Substitutions in a minibinder against a replicative helicase loader/inhibitor

The target is a replicative helicase loader/inhibitor from Erysipelotrichales.

Target sequence: MTLEETERILQVLRINYPMSYKNMTQEDTQAYLKLWQVSFKDYEYLVVANAVNQIIQSDTREFAPNVAQVKTRISKTAIGKTKECGEAWEIVLRNAKCDPHTSKVNYDKLPRNIQKALGGSYLLRDIAWSNKKDLQYYRDRFLQAYKEICEEEVQLLNSGQISLEMYQQHDQLPAPPKKEEGMKMLGDLMNG

Starting binder: MTEIFRYWLEAAQQELEAMRRAARRGGSAHLAERVRELEEAIREFARVLRKAERRERRRRRRR

Predicted complex (target, then binder):
């Protein structure tokens, strides 16, 4: 996020949590703005704006969220847009091909958490060749690994150990809108 | 209230520690630059917080 985009986020928070910002001087505001700008420098404006809106709409507390709470919401949204366990397995089955080249191409396009749960492109080929009994063993191992990886990645995103850009998937998040669309979207949140 | 500012400072310091650990593991120049920027921002916010705490103590004593 740019400094200007960060300022717009803090304006929304100030409107929704006036008691949290009640006695801030201009100097206090500038220091806090810089803290937010640095903390969210690698984040997309609309991702942050959406997380702030979700917190505002679901939170009954009078206190504004801190940076960590917004980052936690972003991480949960990114993980929550990851396919559920049953759907994740269906994606694996659709992409498992006997041809090693096709399975490698398909593997490289999979969501990152599915890639990690598989552990390599050759497992797609092995799944494609498997009989009914072996397929059940592959499914059970995959689903256990998938759940563990999704939980671990929420923790890593919260600690800043994984960039959000590395975790984003084209189909899991809305396509990035133009800057003008982002401004309209935030304005709608403030009016709603 | 300075209590909320104190809470925000503590959250930012925890983020700084996590980011320092990540920078050591990865050795990334990008993460190292973010660590330096966050350190500077935290220092500035801590300075401003101390001024806000002094203002609040003065107001309470006048009352």
């Amino acid at each position: 996020m740019t400094l200007e985009e960060t300022e717009r986020i803090l304006q929304v928070l100030r409107i929704n949590y006036p008691m949290s910002y009640k006695n801030m001087t201009q100097e206090d505001t500038q220091a806090y703005l810089k803290l937010w700008q640095v903390s969210f420098k690698d984040y997309e404006y609309l991702v942050v704006a959406n997380a702030v809106n979700q917190i505002i709409q679901s939170d009954t507390r009078e206190f504004a969220p801190n940076v960590a709470q917004v980052k936690t919401r972003i991480s949960k949204t990114a993980i929550g847009k990851t396919k559920e366990c049953g759907e994740a397995w269906e994606i694996v089955l659709r992409n498992a091909k006997c041809d090693p080249h096709t399975s490698k191409v398909n593997y490289d396009k999979l969501p990152r958490n599915i890639q990690k749960a598989l552990g390599g492109s050759y497992l797609l080929r092995d799944i494609a060749w498997s009989n009914k009994k072996d397929l059940q063993y592959y499914r059970d191992r995959f689903l256990q690994a998938y759940k563990e990886i999704c939980e671990e990645e929420v923790q890593l995103l919260n600690s800043g150990q994984i960039s959000l850009e590395m975790y984003q998937q084209h189909d899991q998040l809305p396509a990035p809108p133009k800057k003008e669309e982002g401004m309209k979207m935030l304005g709608d949140l403030m009016n709603g | 209230m300075t209590e909320i500012f104190r809470y925000w400072l503590e959250a930012a310091q925890q983020e700084l520690e996590a980011m320092r650990r990540a920078a050591r593991r990865g050795g990334s120049a990008h993460l190292a630059e973010r660590v330096r920027e966050l350190e500077e921002a935290i220092r500035e916010f801590a300075r401003v917080l101390r001024k806000a705490e002094r203002r609040e103590r003065r107001r309470r004593r006048r009352r």

All structures and binding effects described here are computed, not measured.

The first variant, R34Y, is predicted to bind more weakly than the starting design. In the binder's second helix, Arg34 forms a salt bridge with target Asp42, despite lying near the positive Lys41. Tyrosine cannot supply that charge, a plausible cause, though the variant has no reliable pose to check.

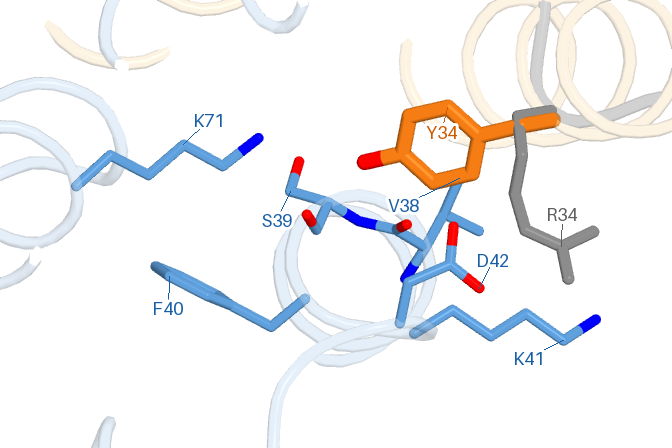
R34Y laid onto the earlier design's pose near target Lys41 and Asp42, with the old side chain gray, the new one orange and target residues blue. Throughout, dashed lines are the polar contacts of just the one model drawn; the text goes by what most predictions agree on, which may be fewer bonds.

A11L is predicted to destabilize the complex. Ala11, in the binder's first helix, rests against target Asn66. Leucine may be too bulky there, but its placement is uncertain.

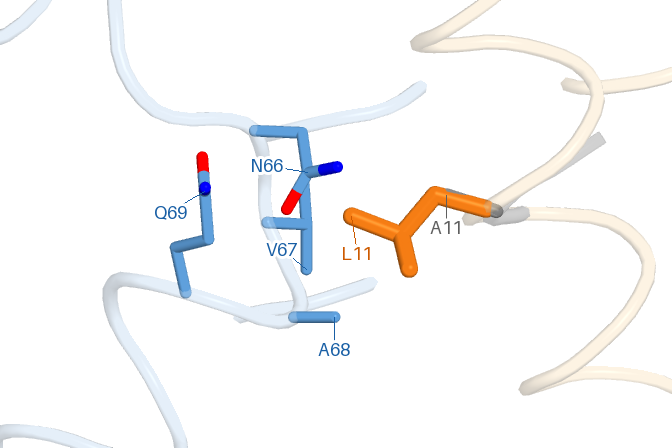
A11L laid onto the earlier design's pose beside target Asn66, Val67 and Ala68.

With E15S+R25H+E37D, predicted binding is weaker. Binder Glu15 hydrogen-bonds to target Ser39 and pairs with Lys71, Glu37 pairs with target Lys41, and Arg25 grazes target Gln161. Shorter side chains at 15 and 37 might not reach their partners, but the model is too uncertain to tell, and no single substitution can be blamed.

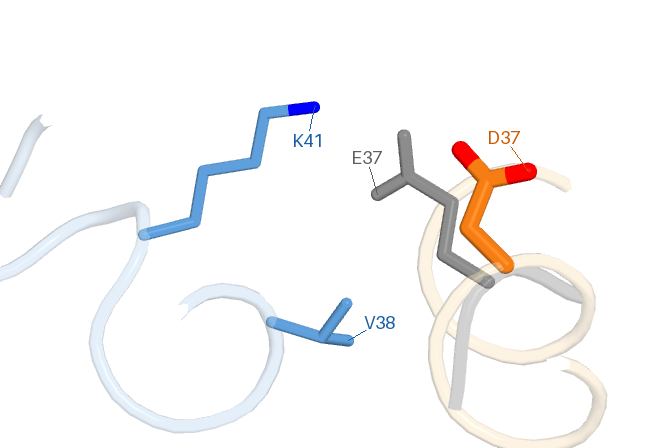
E37D laid onto the earlier design's pose beside target Val38 and Lys41.

M1Y+H30A+K51N is also predicted to bind more weakly. Binder Met1 only brushes target Asn23, whereas His30 hydrogen-bonds to target Asp42 and Lys51 pairs with target Glu27. Alanine and asparagine give up that hydrogen bond and that charge, respectively. Either could matter, though again no dependable pose emerges.

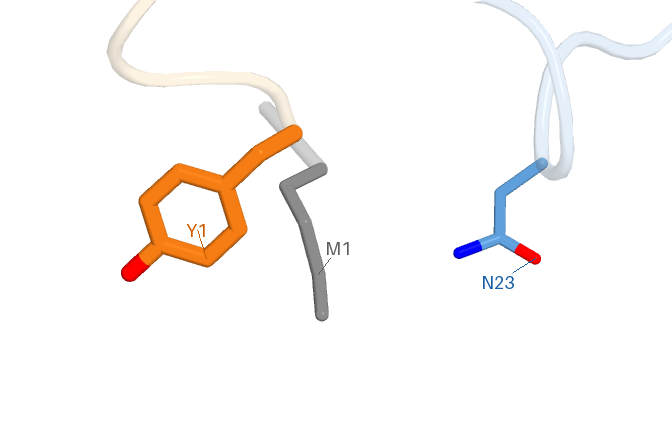
M1Y near target Asn23.

F5M is predicted to stabilize the complex and becomes the baseline. Phe5, in the first helix, lies against target Met24 and Asp28, while methionine keeps only Asp28. Binder Met1 now contacts Met24, and binder Tyr7 gains a hydrogen bond to target Gln69. A flexible side chain may let this end of the helix settle better.

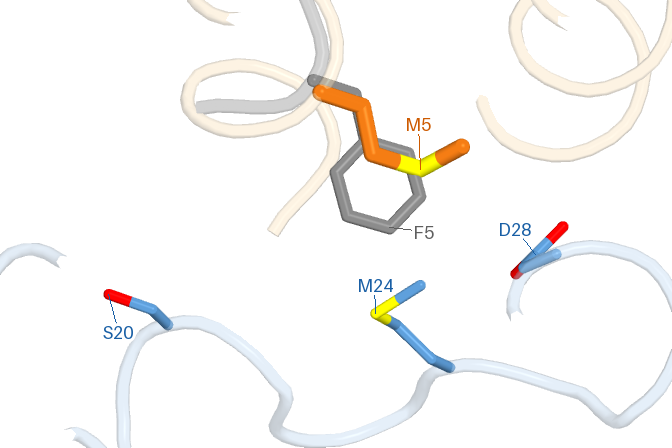
F5M with target Ser20, Met24 and Asp28.

A11G is predicted to bind much more tightly and is carried forward. Where alanine presses on target Asn66, glycine only skims Asn66, Val67 and Ala68. Binder Tyr7 trades its earlier hydrogen bond with Asn66 for one involving backbone and packs against Gln69, while binder Trp8 gains a hydrogen bond to the backbone of target Ala64. Binder Arg47 loses its salt bridge with target Glu27. Glycine usually costs helix stability, but here it probably lets the helix sit closer, which also fits the leucine result.

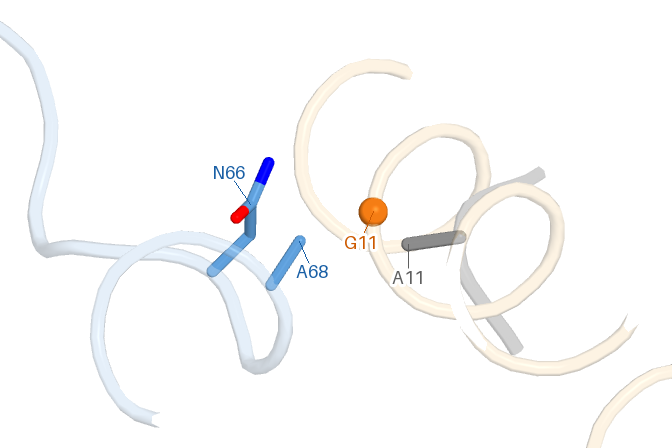
A11G beside target Asn66 and Ala68.

For W8Y, the prediction is much weaker binding. Binder Trp8 touches target Ser20, Tyr21, Met24, Tyr32 and Asn66, besides bonding to the Ala64 backbone. Tyrosine retains only Tyr32 and Asn66, and binder Tyr7 loses its packing on Gln69. The smaller ring apparently gives up both packing and a hydrogen bond with nothing in return.

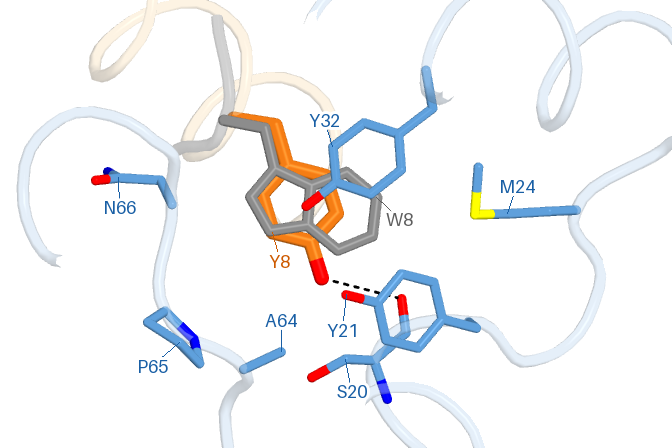
W8Y among target Ser20, Tyr21, Met24, Tyr32, Ala64 and Asn66.

L31I leaves predicted binding about the same, so the baseline stays. Leu31, in the second helix, touches target Gln161, while isoleucine finds no consistent partner. That contact seems to contribute little.

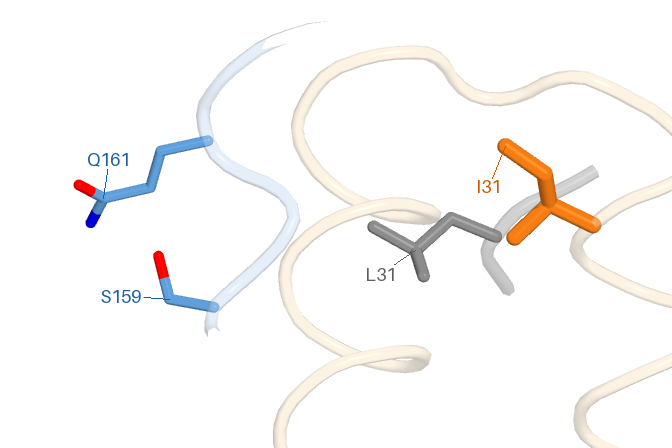
L31I near target Ser159 and Gln161.

E15L+R34K+R59Q makes little predicted difference and is not kept. Binder Leu15 still lies against target Lys71 but cannot form glutamate's salt bridge. Lys34 preserves the bridge to target Asp42 and no longer crowds Lys41, and Gln59 drops a faint contact with target Asn23. Elsewhere, binder Met19 reaches target Ser159 and Arg47 regains Glu27, so gains and losses may cancel.

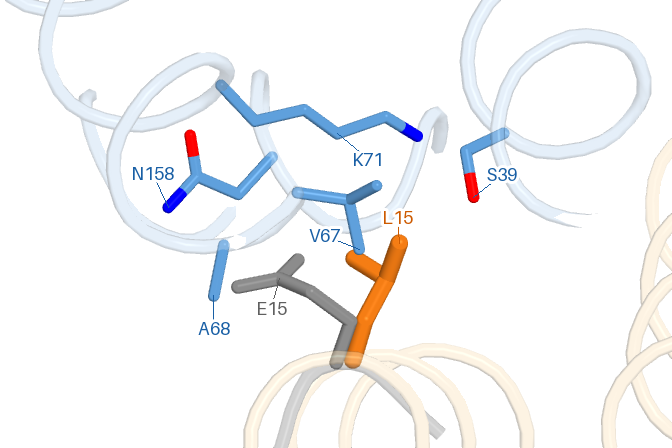
E15L near target Ser39, Ala68 and Lys71.

I4F+W8Q+Q14T is predicted to bind more tightly and becomes the new baseline. Binder Ile4 touches target Ser20 and Phe63, and the larger phenylalanine extends this to Tyr21, Tyr32 and Ala64. Binder Gln8 gives up tryptophan's packing on Ser20, Tyr21 and Met24, but stays against Tyr32 and Asn66 and hydrogen-bonds to target Trp36 and the backbone of Ala64 and Pro65. Thr14 loses glutamine's contact with target Ala68, and binder Arg47 pairs with Glu27 again.

Phe4 appears to take over part of the aromatic role while Gln8 satisfies polar groups, which could explain why losing tryptophan is tolerated here, unlike in W8Y. None of the three substitutions is tested alone, so the credit is shared.

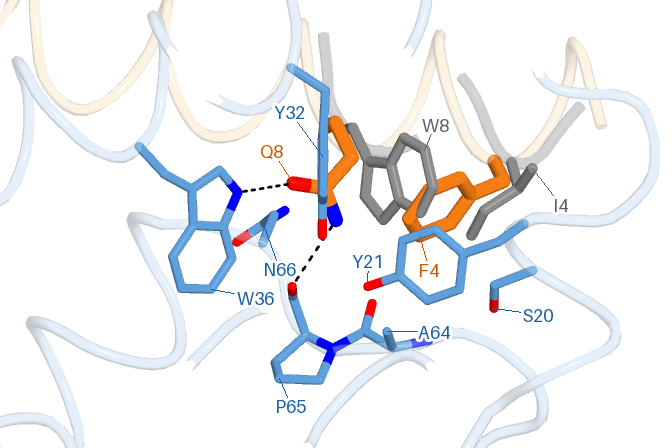
W8Q and I4F among target Ser20, Tyr21, Tyr32, Trp36, Ala64, Pro65 and Asn66.

E15Q has no clear effect on predicted binding and is set aside. Glutamine loses the salt bridge to target Lys71 but packs against both Lys71 and Ala68, suggesting that the binder can do without this charge pair.

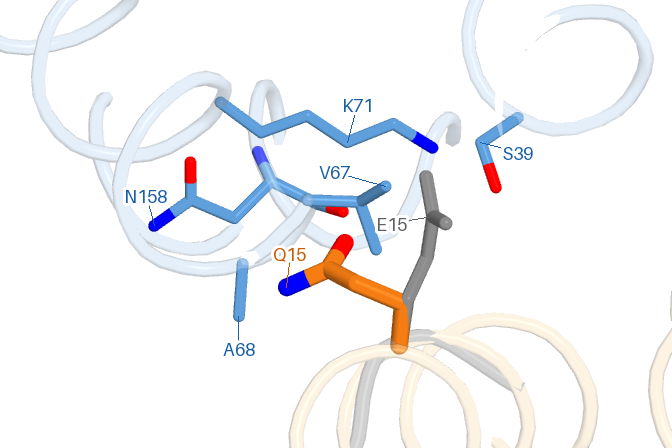
E15Q near target Val67, Ala68 and Lys71.

A12Y is predicted to destabilize the complex severely. Ala12, in the first helix, sits against target Leu35. Tyrosine adds contacts with target Trp36 and Val67, including a hydrogen bond to Trp36, while binder Arg34 loses its packing on Asp42. The added contacts do not explain the outcome; perhaps the ring wedges the binder out of its preferred position.

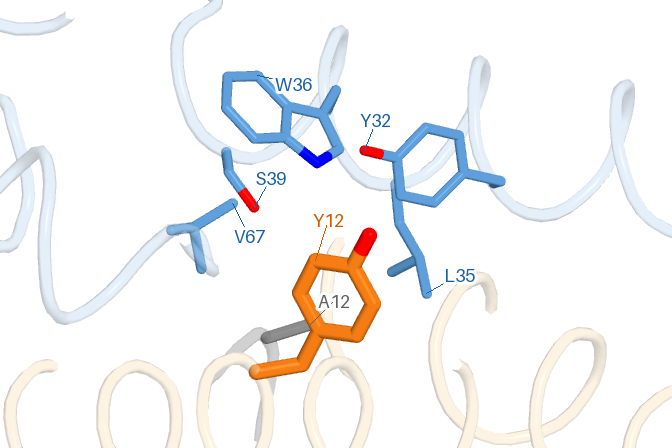
A12Y among target Leu35, Trp36 and Val67.

With E15R, predicted binding is essentially unchanged, and the baseline holds. Arginine replaces the salt bridge with a positive charge beside target Lys71, yet packs along Val67, Ala68 and Lys71 and hydrogen-bonds to the backbone of target Asn158. These contacts may offset the repulsion.

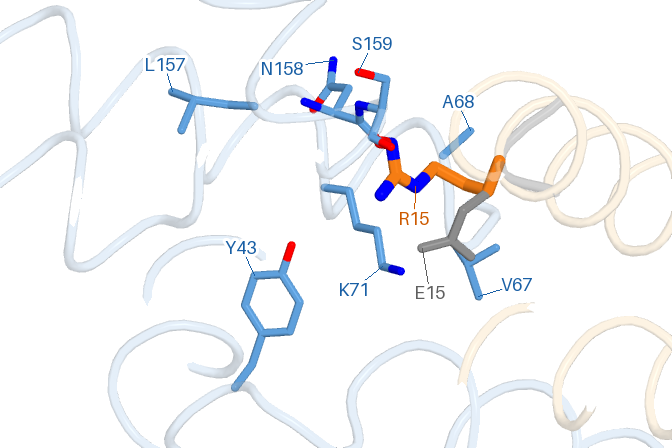
E15R near target Val67, Ala68, Lys71 and Asn158.

M1T neither tightens nor weakens predicted binding appreciably, and is not adopted. At the binder's N-terminus, methionine's packing on target Asn23 and Met24 gives way to backbone-to-backbone hydrogen bonds with Ser20 and Lys22, apparently an even trade.

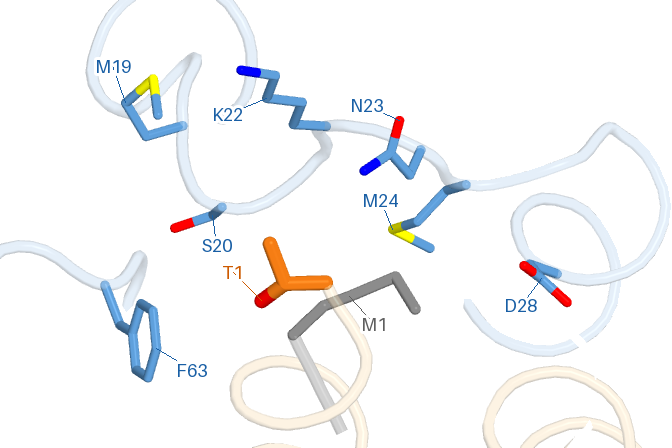
M1T near target Ser20, Lys22, Asn23 and Met24.

Y7H is predicted to bind about as tightly as the baseline and does not replace it. Histidine keeps tyrosine's packing on target Phe63 and Asn66, the backbone hydrogen bond with Asn66 and the hydrogen bond to Gln69. It loses the bond to target Arg61 and the packing on Gln69, which therefore look dispensable.

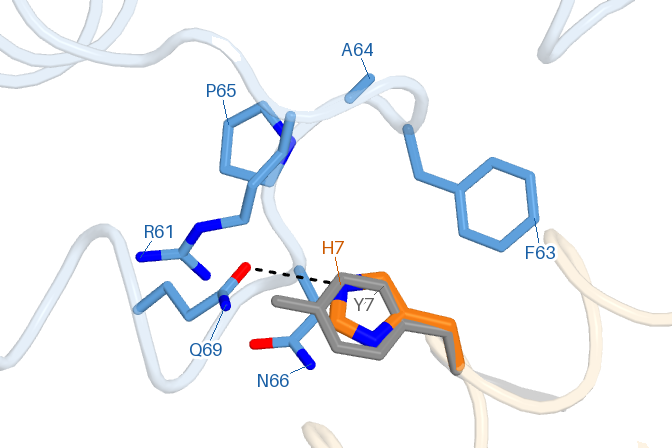
Y7H among target Arg61, Phe63, Asn66 and Gln69.

The best design overall carries I4F+F5M+W8Q+A11G+Q14T and is predicted to bind much more tightly than the start, with a confidently modelled interface.

Final binder: MTEFMRYQLEGAQTELEAMRRAARRGGSAHLAERVRELEEAIREFARVLRKAERRERRRRRRR

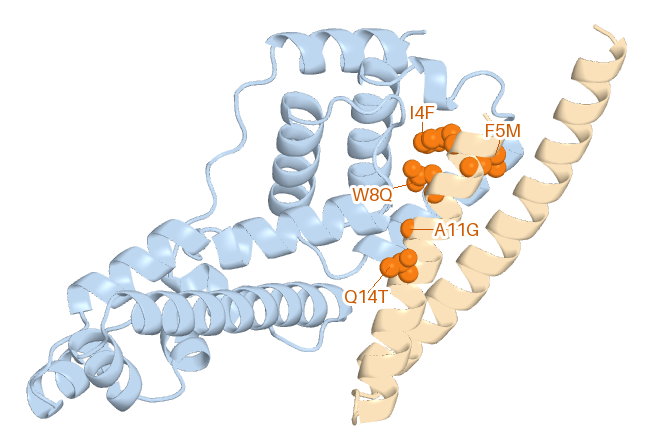
The final complex, with the target pale blue, the binder pale orange and side chains that differ from the start as orange spheres.

The predictions favor a first helix that fits closely against the target's Phe63 to Gln69 stretch. That means glycine at binder position 11, small alanine at 12, flexible methionine at 5, and a hydrogen-bonding ring such as tyrosine or histidine at 7. They also favor phenylalanine at 4, against target Tyr21, Tyr32 and Phe63, together with glutamine at 8, bonding to Trp36 and nearby backbone. Position 15 accepts glutamate, glutamine or arginine.

On the second helix, the favored design sets Leu38, Ala41, Phe45 and Val48 against the target surface formed by Ala31, Tyr32, Leu35 and Val38. Binder His30 and a positive residue at 34 meet target Asp42, Glu37 meets Lys41, and Arg47, Lys51 and Arg55 meet Glu27 and Asp28, though most of these are not tested individually. The substitutions to avoid, by these predictions, are bulky side chains at 11 or 12 and tyrosine at 8 or 34.